Q: The target is an HTH marR-type domain-containing protein from Marinobacterium. All structures and binding effects here are computed, not measured.

Target sequence: MKPRLREHTVTTWARLVRTETTLIDRVQKALKAAKLPPLGWYDVLLELKRAPGGELRQYEIGAQTLLTKYNLSRLVDRLQREGLVERHACAEDGRGNLVRITAAGVELLQRMWPVYGAVLEQQFESRLSADEILALDNILQKLD

Starting binder: GEAALERRLEEIARRLDEVEEAGDREKLRAFVERAWEIVDSSHPDSPAAKDLKLEFSWVLDKLDRHDEANR

Predicted structure:
């Protein structure tokens, strides 16, 4: 193997990966401690809530998440069984079902946010200056 | 190795959904508790195993809330 990388490239990469994993784990632990569902539920429900009319075609869900198609399909099935989303057949163009967030789904988002947001405040925001957050955002945008 | 692990975890996840849909809360709790032990003994630290255990935890919490409401 022949790539020549600067010393800080490798150590910074490793820290980025570890830091993301650690922060997500802290959120998941806080949600579990509050007896709330896993973070993936929040991500899907929020994506739906932000969509026009609170709905998306099932294949459009997850454009903003890291879930695999298999795990996403299982998750949508679970959300429907819990009454947090509804599916409706879309006959207009045959491209699959529409998925819409329910009032119970919106209520769950409202219950989860105080727990999730508290972790973000305590473990991320409070540890960085406003300038550092902006700089980090700019740096991460270069990696898109 | 990792492909076999993923297939095994997907089978457990599929079975969880089946048992939950059957509606028998005692069988569901027993399944989840056993499945948790199997996942912990086999591959406790894989990302897929951690995600599945979060699902297990939520199912047990829901079952506990139901039991508390019926007391």
């Amino acid at each position: 193997m022949k790539p020549r990388l600067r010393e800080h490239t490798v150590t910074t990469w490793a820290r980025l990966v570890r830091t993301e994993t650690t922060l997500i784990d802290r959120v998941q632990k806080a949600l579990k401690a509050a007896k709330l569902p896993p973070l993936g539920w929040y991500d899907v429900l929020l994506e739906l809530k932000r969509a026009p009319g609170g709905e998306l075609r099932q294949y459009e869900i997850g454009a903003q998440t890291l879930l695999t198609k298999y795990n996403l399909s299982r998750l949508v099935d679970r959300l429907q069984r819990e009454g947090l989303v509804e599916r409706h057949a879309c006959a207009e163009d045959g491209r699959g079902n529409l998925v819409r967030i329910t009032a119970a789904g919106v209520e769950l988002l409202q219950r989860m946010w105080p727990v999730y947001g508290a972790v973000l405040e305590q473990q991320f925001e409070s540890r960085l200056s406003a300038d550092e957050i902006l700089a980090l955002d700019n740096i991460l945008q270069k990696l898109d | 190795g990792e492909a076999a692990l993923e297939r095994r975890l997907e089978e457990i996840a599929r079975r969880l959904d089946e048992v939950e849909e059957a509606g028998d809360r005692e069988k569901l709790r027993a399944f989840v508790e056993r499945a948790w032990e199997i996942v912990d003994s086999s591959h406790p630290d894989s990302p897929a195993a951690k995600d599945l255990k979060l699902e297990f935890s939520w199912v047990l919490d829901k079952l506990d809330r139901h039991d508390e409401a019926n007391r």

What would you expect E10R with D61E to do to binding?

A: Probably weaken it. The binder's E10 in helix 1 rests against target Y70, and its D61 in helix 3 forms a salt bridge with target K35. The candidate has no reliable pose, so the cause is unclear.

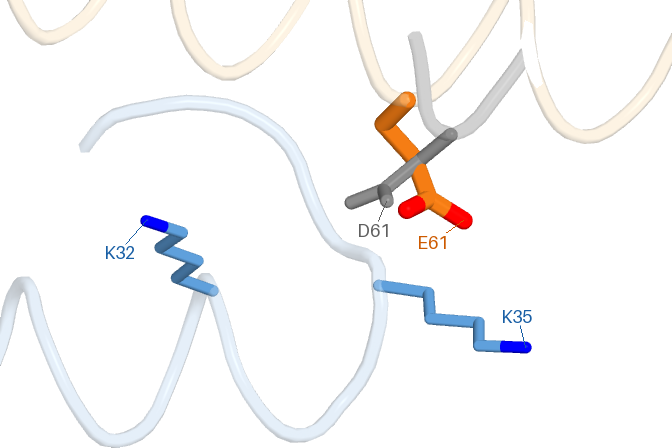
D61E near target K32 and K35, with the old side chain gray, the new one orange and target residues blue. In every panel, a dashed line is a polar contact in that particular model; the text follows the consensus of the predictions, so the two can differ.

Q: Do E20Q and S57R hold the target more firmly than the baseline, our best design so far?

A: No, far less firmly, by prediction, with no trustworthy pose. Binder E20 pairs with target R78, and S57 lies against target K32. Removing an acid and placing arginine beside lysine could both hurt.

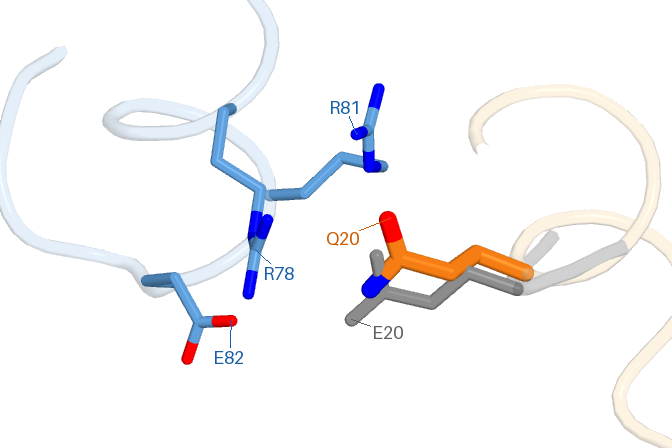
E20Q near target R78, R81 and E82.

Q: Do A13D, E20A and E21Y leave binding unchanged?

A: No, predicted binding drops sharply, and placement is uncertain. In helix 1, A13 sits against target R74, while E20 and E21 pair with target R78 and R81. The new aspartate may not compensate for the removed acids.

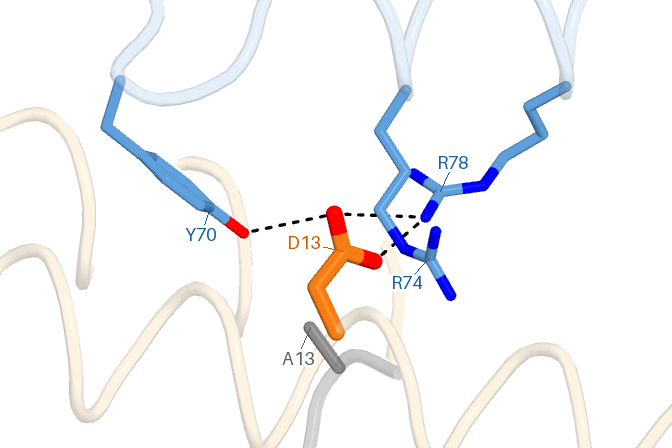
A13D near target Y70, R74 and R78.

Q: Estimate whether A13L, E20L and E21L improve, impair or maintain binding.

A: They likely impair it badly, leaving no dependable pose. Leucines cannot form salt bridges, so they may suit this arginine-rich surface poorly.

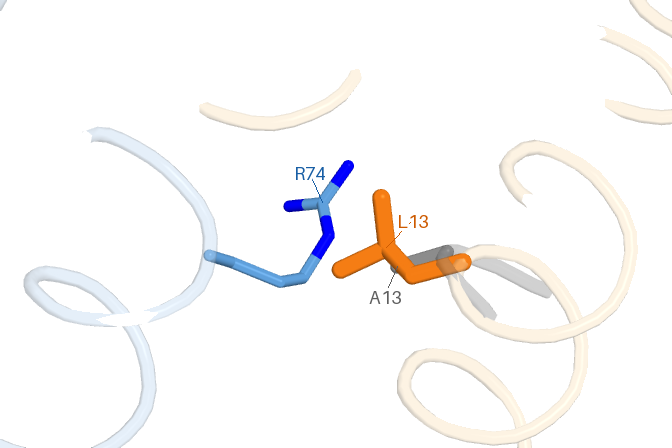
A13L near target R74, with the candidate laid onto the baseline pose.

Q: Do E20Q, S57Y and D61E favour binding or disfavour it?

A: They are predicted to disfavour it strongly, and the arrangement is unresolved. The binder again gives up the charge facing target R78, though bulky tyrosine beside target K32 could also matter.

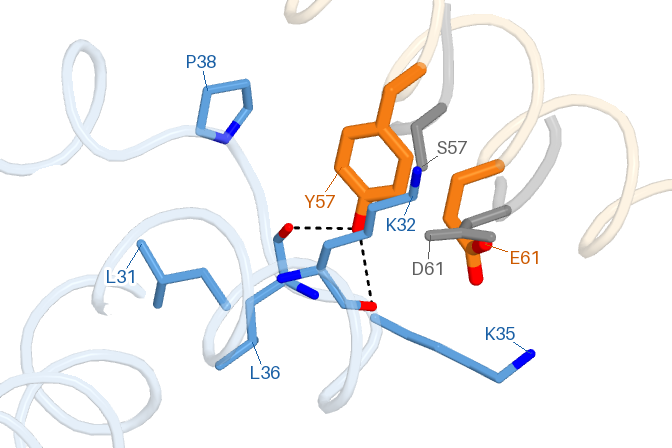
S57Y and D61E near target K32, K35 and P38.

Q: What should R14D with E55M do?

A: Probably weaken binding. Binder R14 only grazes target Y70, whereas D14 pairs with target R74, and binder W58 gains a hydrogen bond to target E82. But M55 in helix 3 trades a salt bridge with R74 for packing against target R78, which may cost more.

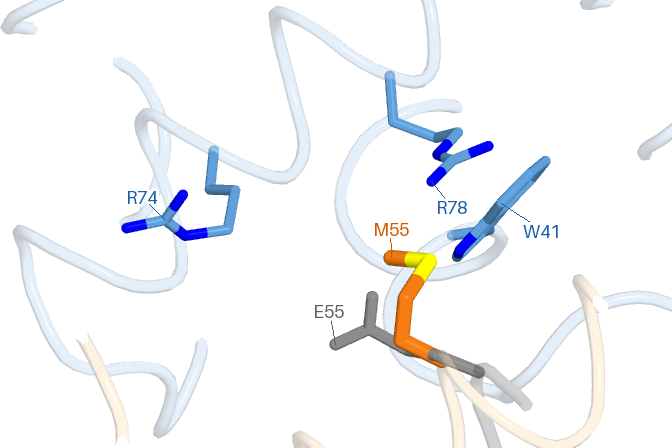
E55M near target W41, R74 and R78.

Q: Is the target bound more firmly with E21R, L54Q and E55A?

A: No, much less firmly in the prediction, which settles on no convincing pose. The acids pairing with target R81 and R74 are gone, and polar glutamine replaces the leucine lying against target Q28 and P38.

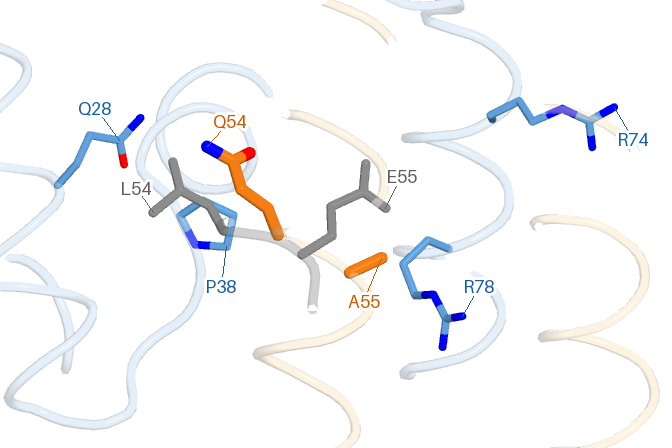
L54Q and E55A near target Q28, P38, R74 and R78.

Q: Does binding stay the same with D17A, L54Q and E55I?

A: No, computed binding falls steeply, with no credible placement. Binder D17 pairs with target R74 and R81, and E55 with R74. Stripping these charges from both helices plausibly hurts, as may losing the leucine.

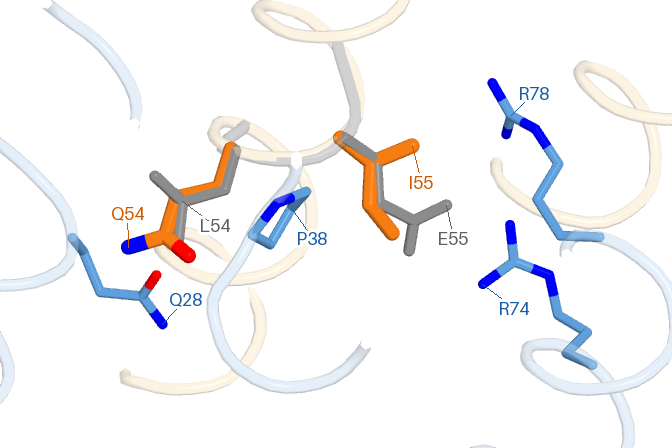
L54Q and E55I near target Q28, P38, R74 and R78, with the candidate laid onto the baseline pose.

Q: What is your estimate for R14D, A48N and D51E?

A: They likely improve binding, and this candidate becomes the baseline. Binder D14 hydrogen-bonds to target Y70. In helix 3, two previously idle positions engage: N48 hydrogen-bonds to target N71, and the longer E51 reaches target L67. Binder E55 also gains a salt bridge with target R78, though some packing on target Q28 and K32 goes. No single replacement can take the credit.

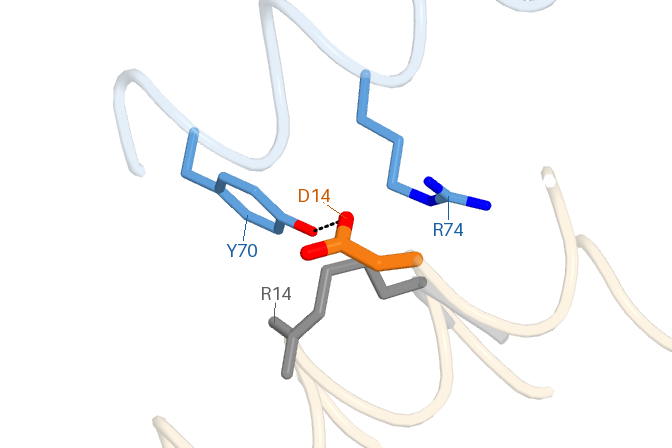
R14D near target Y70 and R74.

Q: Do D17E and E20D favour binding?

A: They are expected to disfavour it, despite preserving charge. Binder E17 adds a salt bridge to target R78, but the shorter D20 loses target R81, which E20 reaches in this baseline. Binder N48 and E51 also lose their contacts with target N71 and L67. Side-chain length seems to matter.

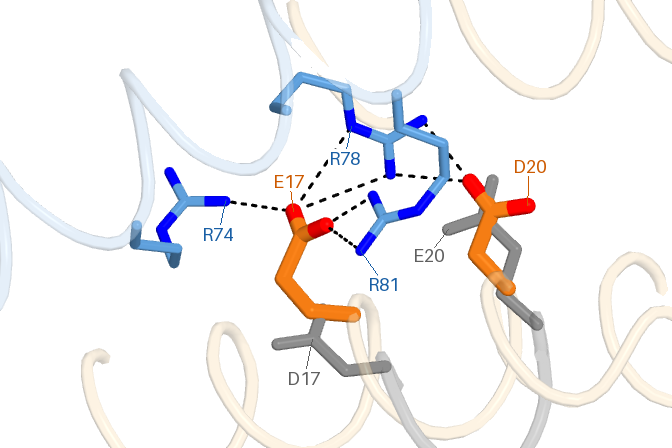
D17E and E20D near target R74, R78 and R81.

Q: What would you expect from E10R with E21R?

A: Probably stronger binding, and both carry forward. Binder R10 keeps the packing and backbone hydrogen bond to target Y70. E21 has no steady contact in the baseline, while R21 lies against target R81 despite their like charges. Binder L54 and S57 regain packing on target Q28 and K32, but W58 leaves target E82. These contacts only partly explain the gain.

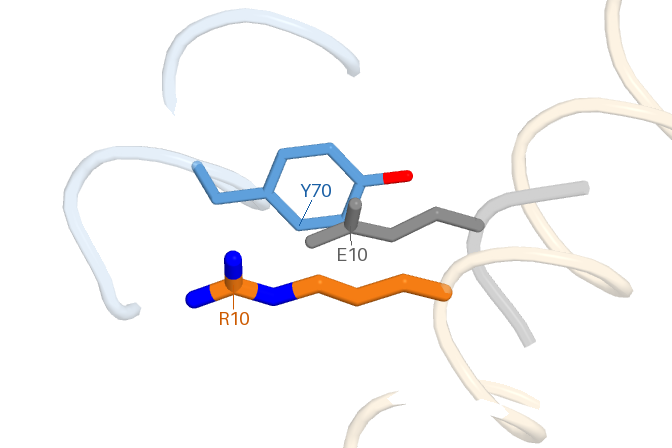
E10R beside target Y70.

Q: Do L16I, R21L and E51R give a firmer hold?

A: No, a far weaker one is predicted, with no reliable pose. Binder L16 only brushes target R74 and R78, R21 rests on target R81, and E51 now hydrogen-bonds to target N71. Reversing that charge near R74 is a plausible culprit.

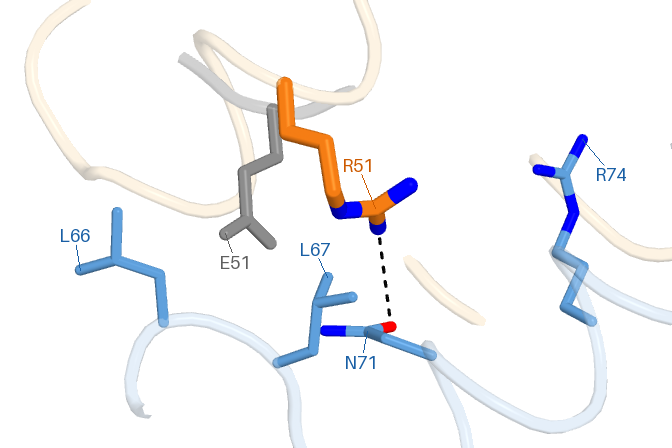
E51R near target L67, N71 and R74.

Q: Do E37P and S57E leave binding unchanged?

A: No, predicted binding rises, giving a new baseline. Binder position 37, in helix 2, makes no steady target contact either way. E57 loses serine's hydrogen bond but still lies against target K32, now offering an opposite charge. Binder A13 and R65 gain packing on target Y70 and K35. Either replacement could contribute.

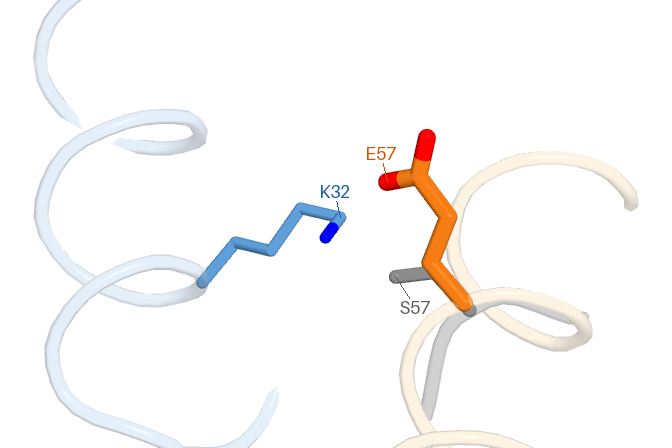
S57E beside target K32.

Q: Would R10Y, A13G and E55D improve, impair or maintain binding?

A: Likely impair it. Binder Y10 still touches target Y70 but loses the backbone hydrogen bond. G13 lacks the methyl group that fits against target Y70 and R74, and glycine tends to destabilise helices. The shorter D55 keeps target R74 but loses R78.

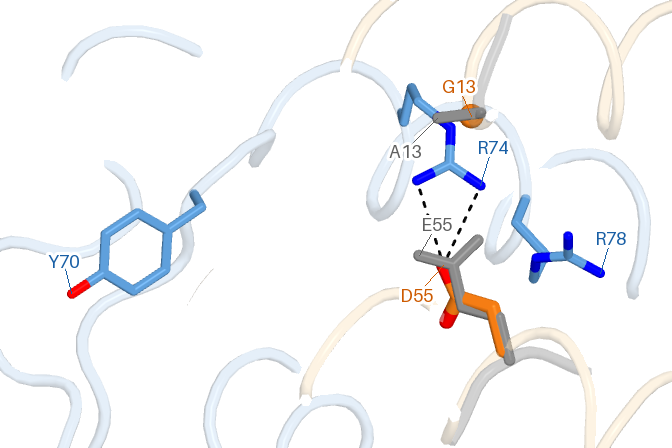
E55D and A13G near target Y70, R74 and R78.

Q: Do L16F, E18A and D61E favour binding or disfavour it?

A: The prediction favours them, and all join the baseline. Binder F16, like leucine, only skims target R74 and R78, and position 18 stays out of contact. E61 keeps its packing on target K35 but loses the salt bridge. Meanwhile binder E57 forms one with target K32, and W58 gains packing on K35 as R65 loses it. The gain may be indirect.

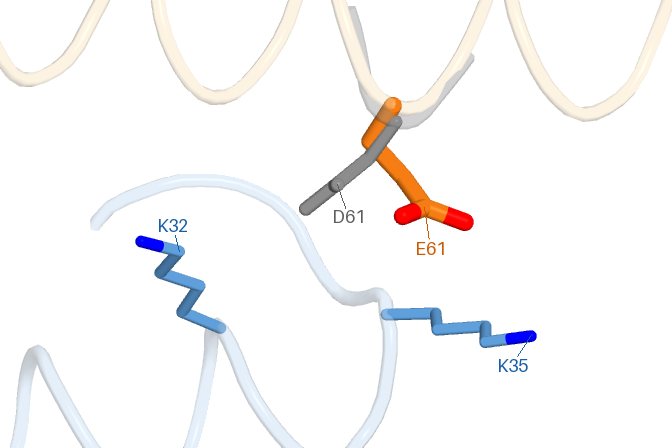
D61E near target K32 and K35.

Q: What should R10E with A13E do?

A: Probably weaken binding greatly. Both binder positions lose their contacts with target Y70. Binder E13 and D14 form salt bridges with target R74, while E55 loses its own. The added acids may redirect that arginine at the expense of the original fit.

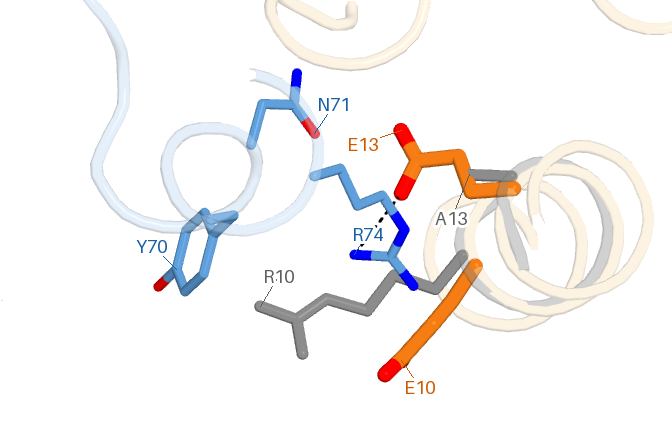
A13E and R10E near target Y70, N71 and R74.

Q: Is the target held more firmly with E55R and E57P?

A: No, much less firmly, and the modelled pose changes. Binder R55 has no steady contact, where glutamate pairs with target R74 and R78. P57 abandons target K32 for P38 and W41. Charge repulsion and proline's disruption of helix 3 could both contribute.

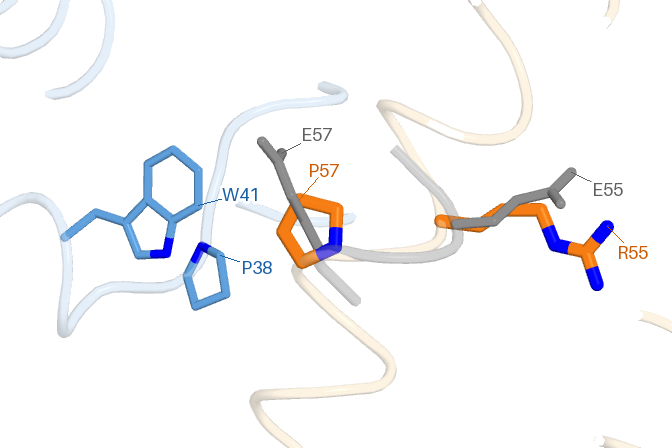
E57P and E55R near target P38 and W41, with the old binder laid onto the new pose.

Q: Which design is best overall?

A: The baseline carrying E10R, R14D, L16F, E18A, E21R, E37P, A48N, D51E, S57E and D61E. It is predicted to bind far better than the start, with a confidently modelled interface.

Final binder: GEAALERRLREIADRFDAVERAGDREKLRAFVERAWPIVDSSHPDSPNAKELKLEFEWVLEKLDRHDEANR

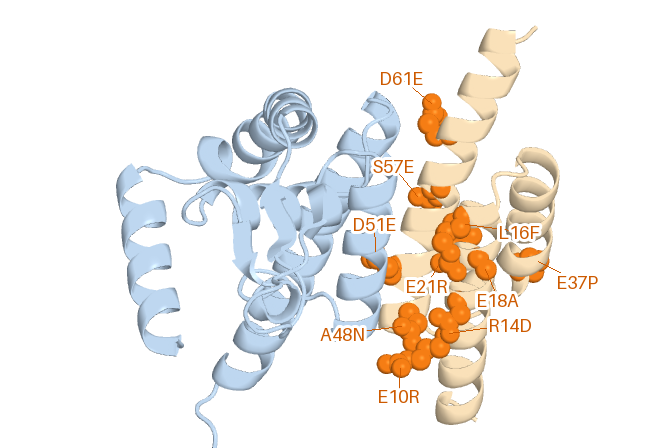
The final complex, with the target pale blue, the binder pale orange and side chains that differ from the start as orange spheres.

Q: What does this target want from a binder?

A: The predictions favour well-placed acids facing its arginines: binder D17 and E55 against target R74 and R78, and E20 against R78 and R81. Binder E57 and K62 complement target K32 and E82.

They also favour retaining hydrophobic L54 against target Q28 and P38, and aromatic W58, never replaced, against the target's K35 to P38 loop and W41. Around target Y70, they favour binder R10, small A13 and hydrogen-bonding D14, with polar N48 and E51 at target N71.

Replacements always come in groups, so individual preferences are inferences. The predictions argue against neutralising or shortening E20 or E55, putting arginine at 51 or 55, making L54 polar, replacing A13, or inserting proline at 57. An extra salt bridge is not expected to help if it displaces the surrounding contacts.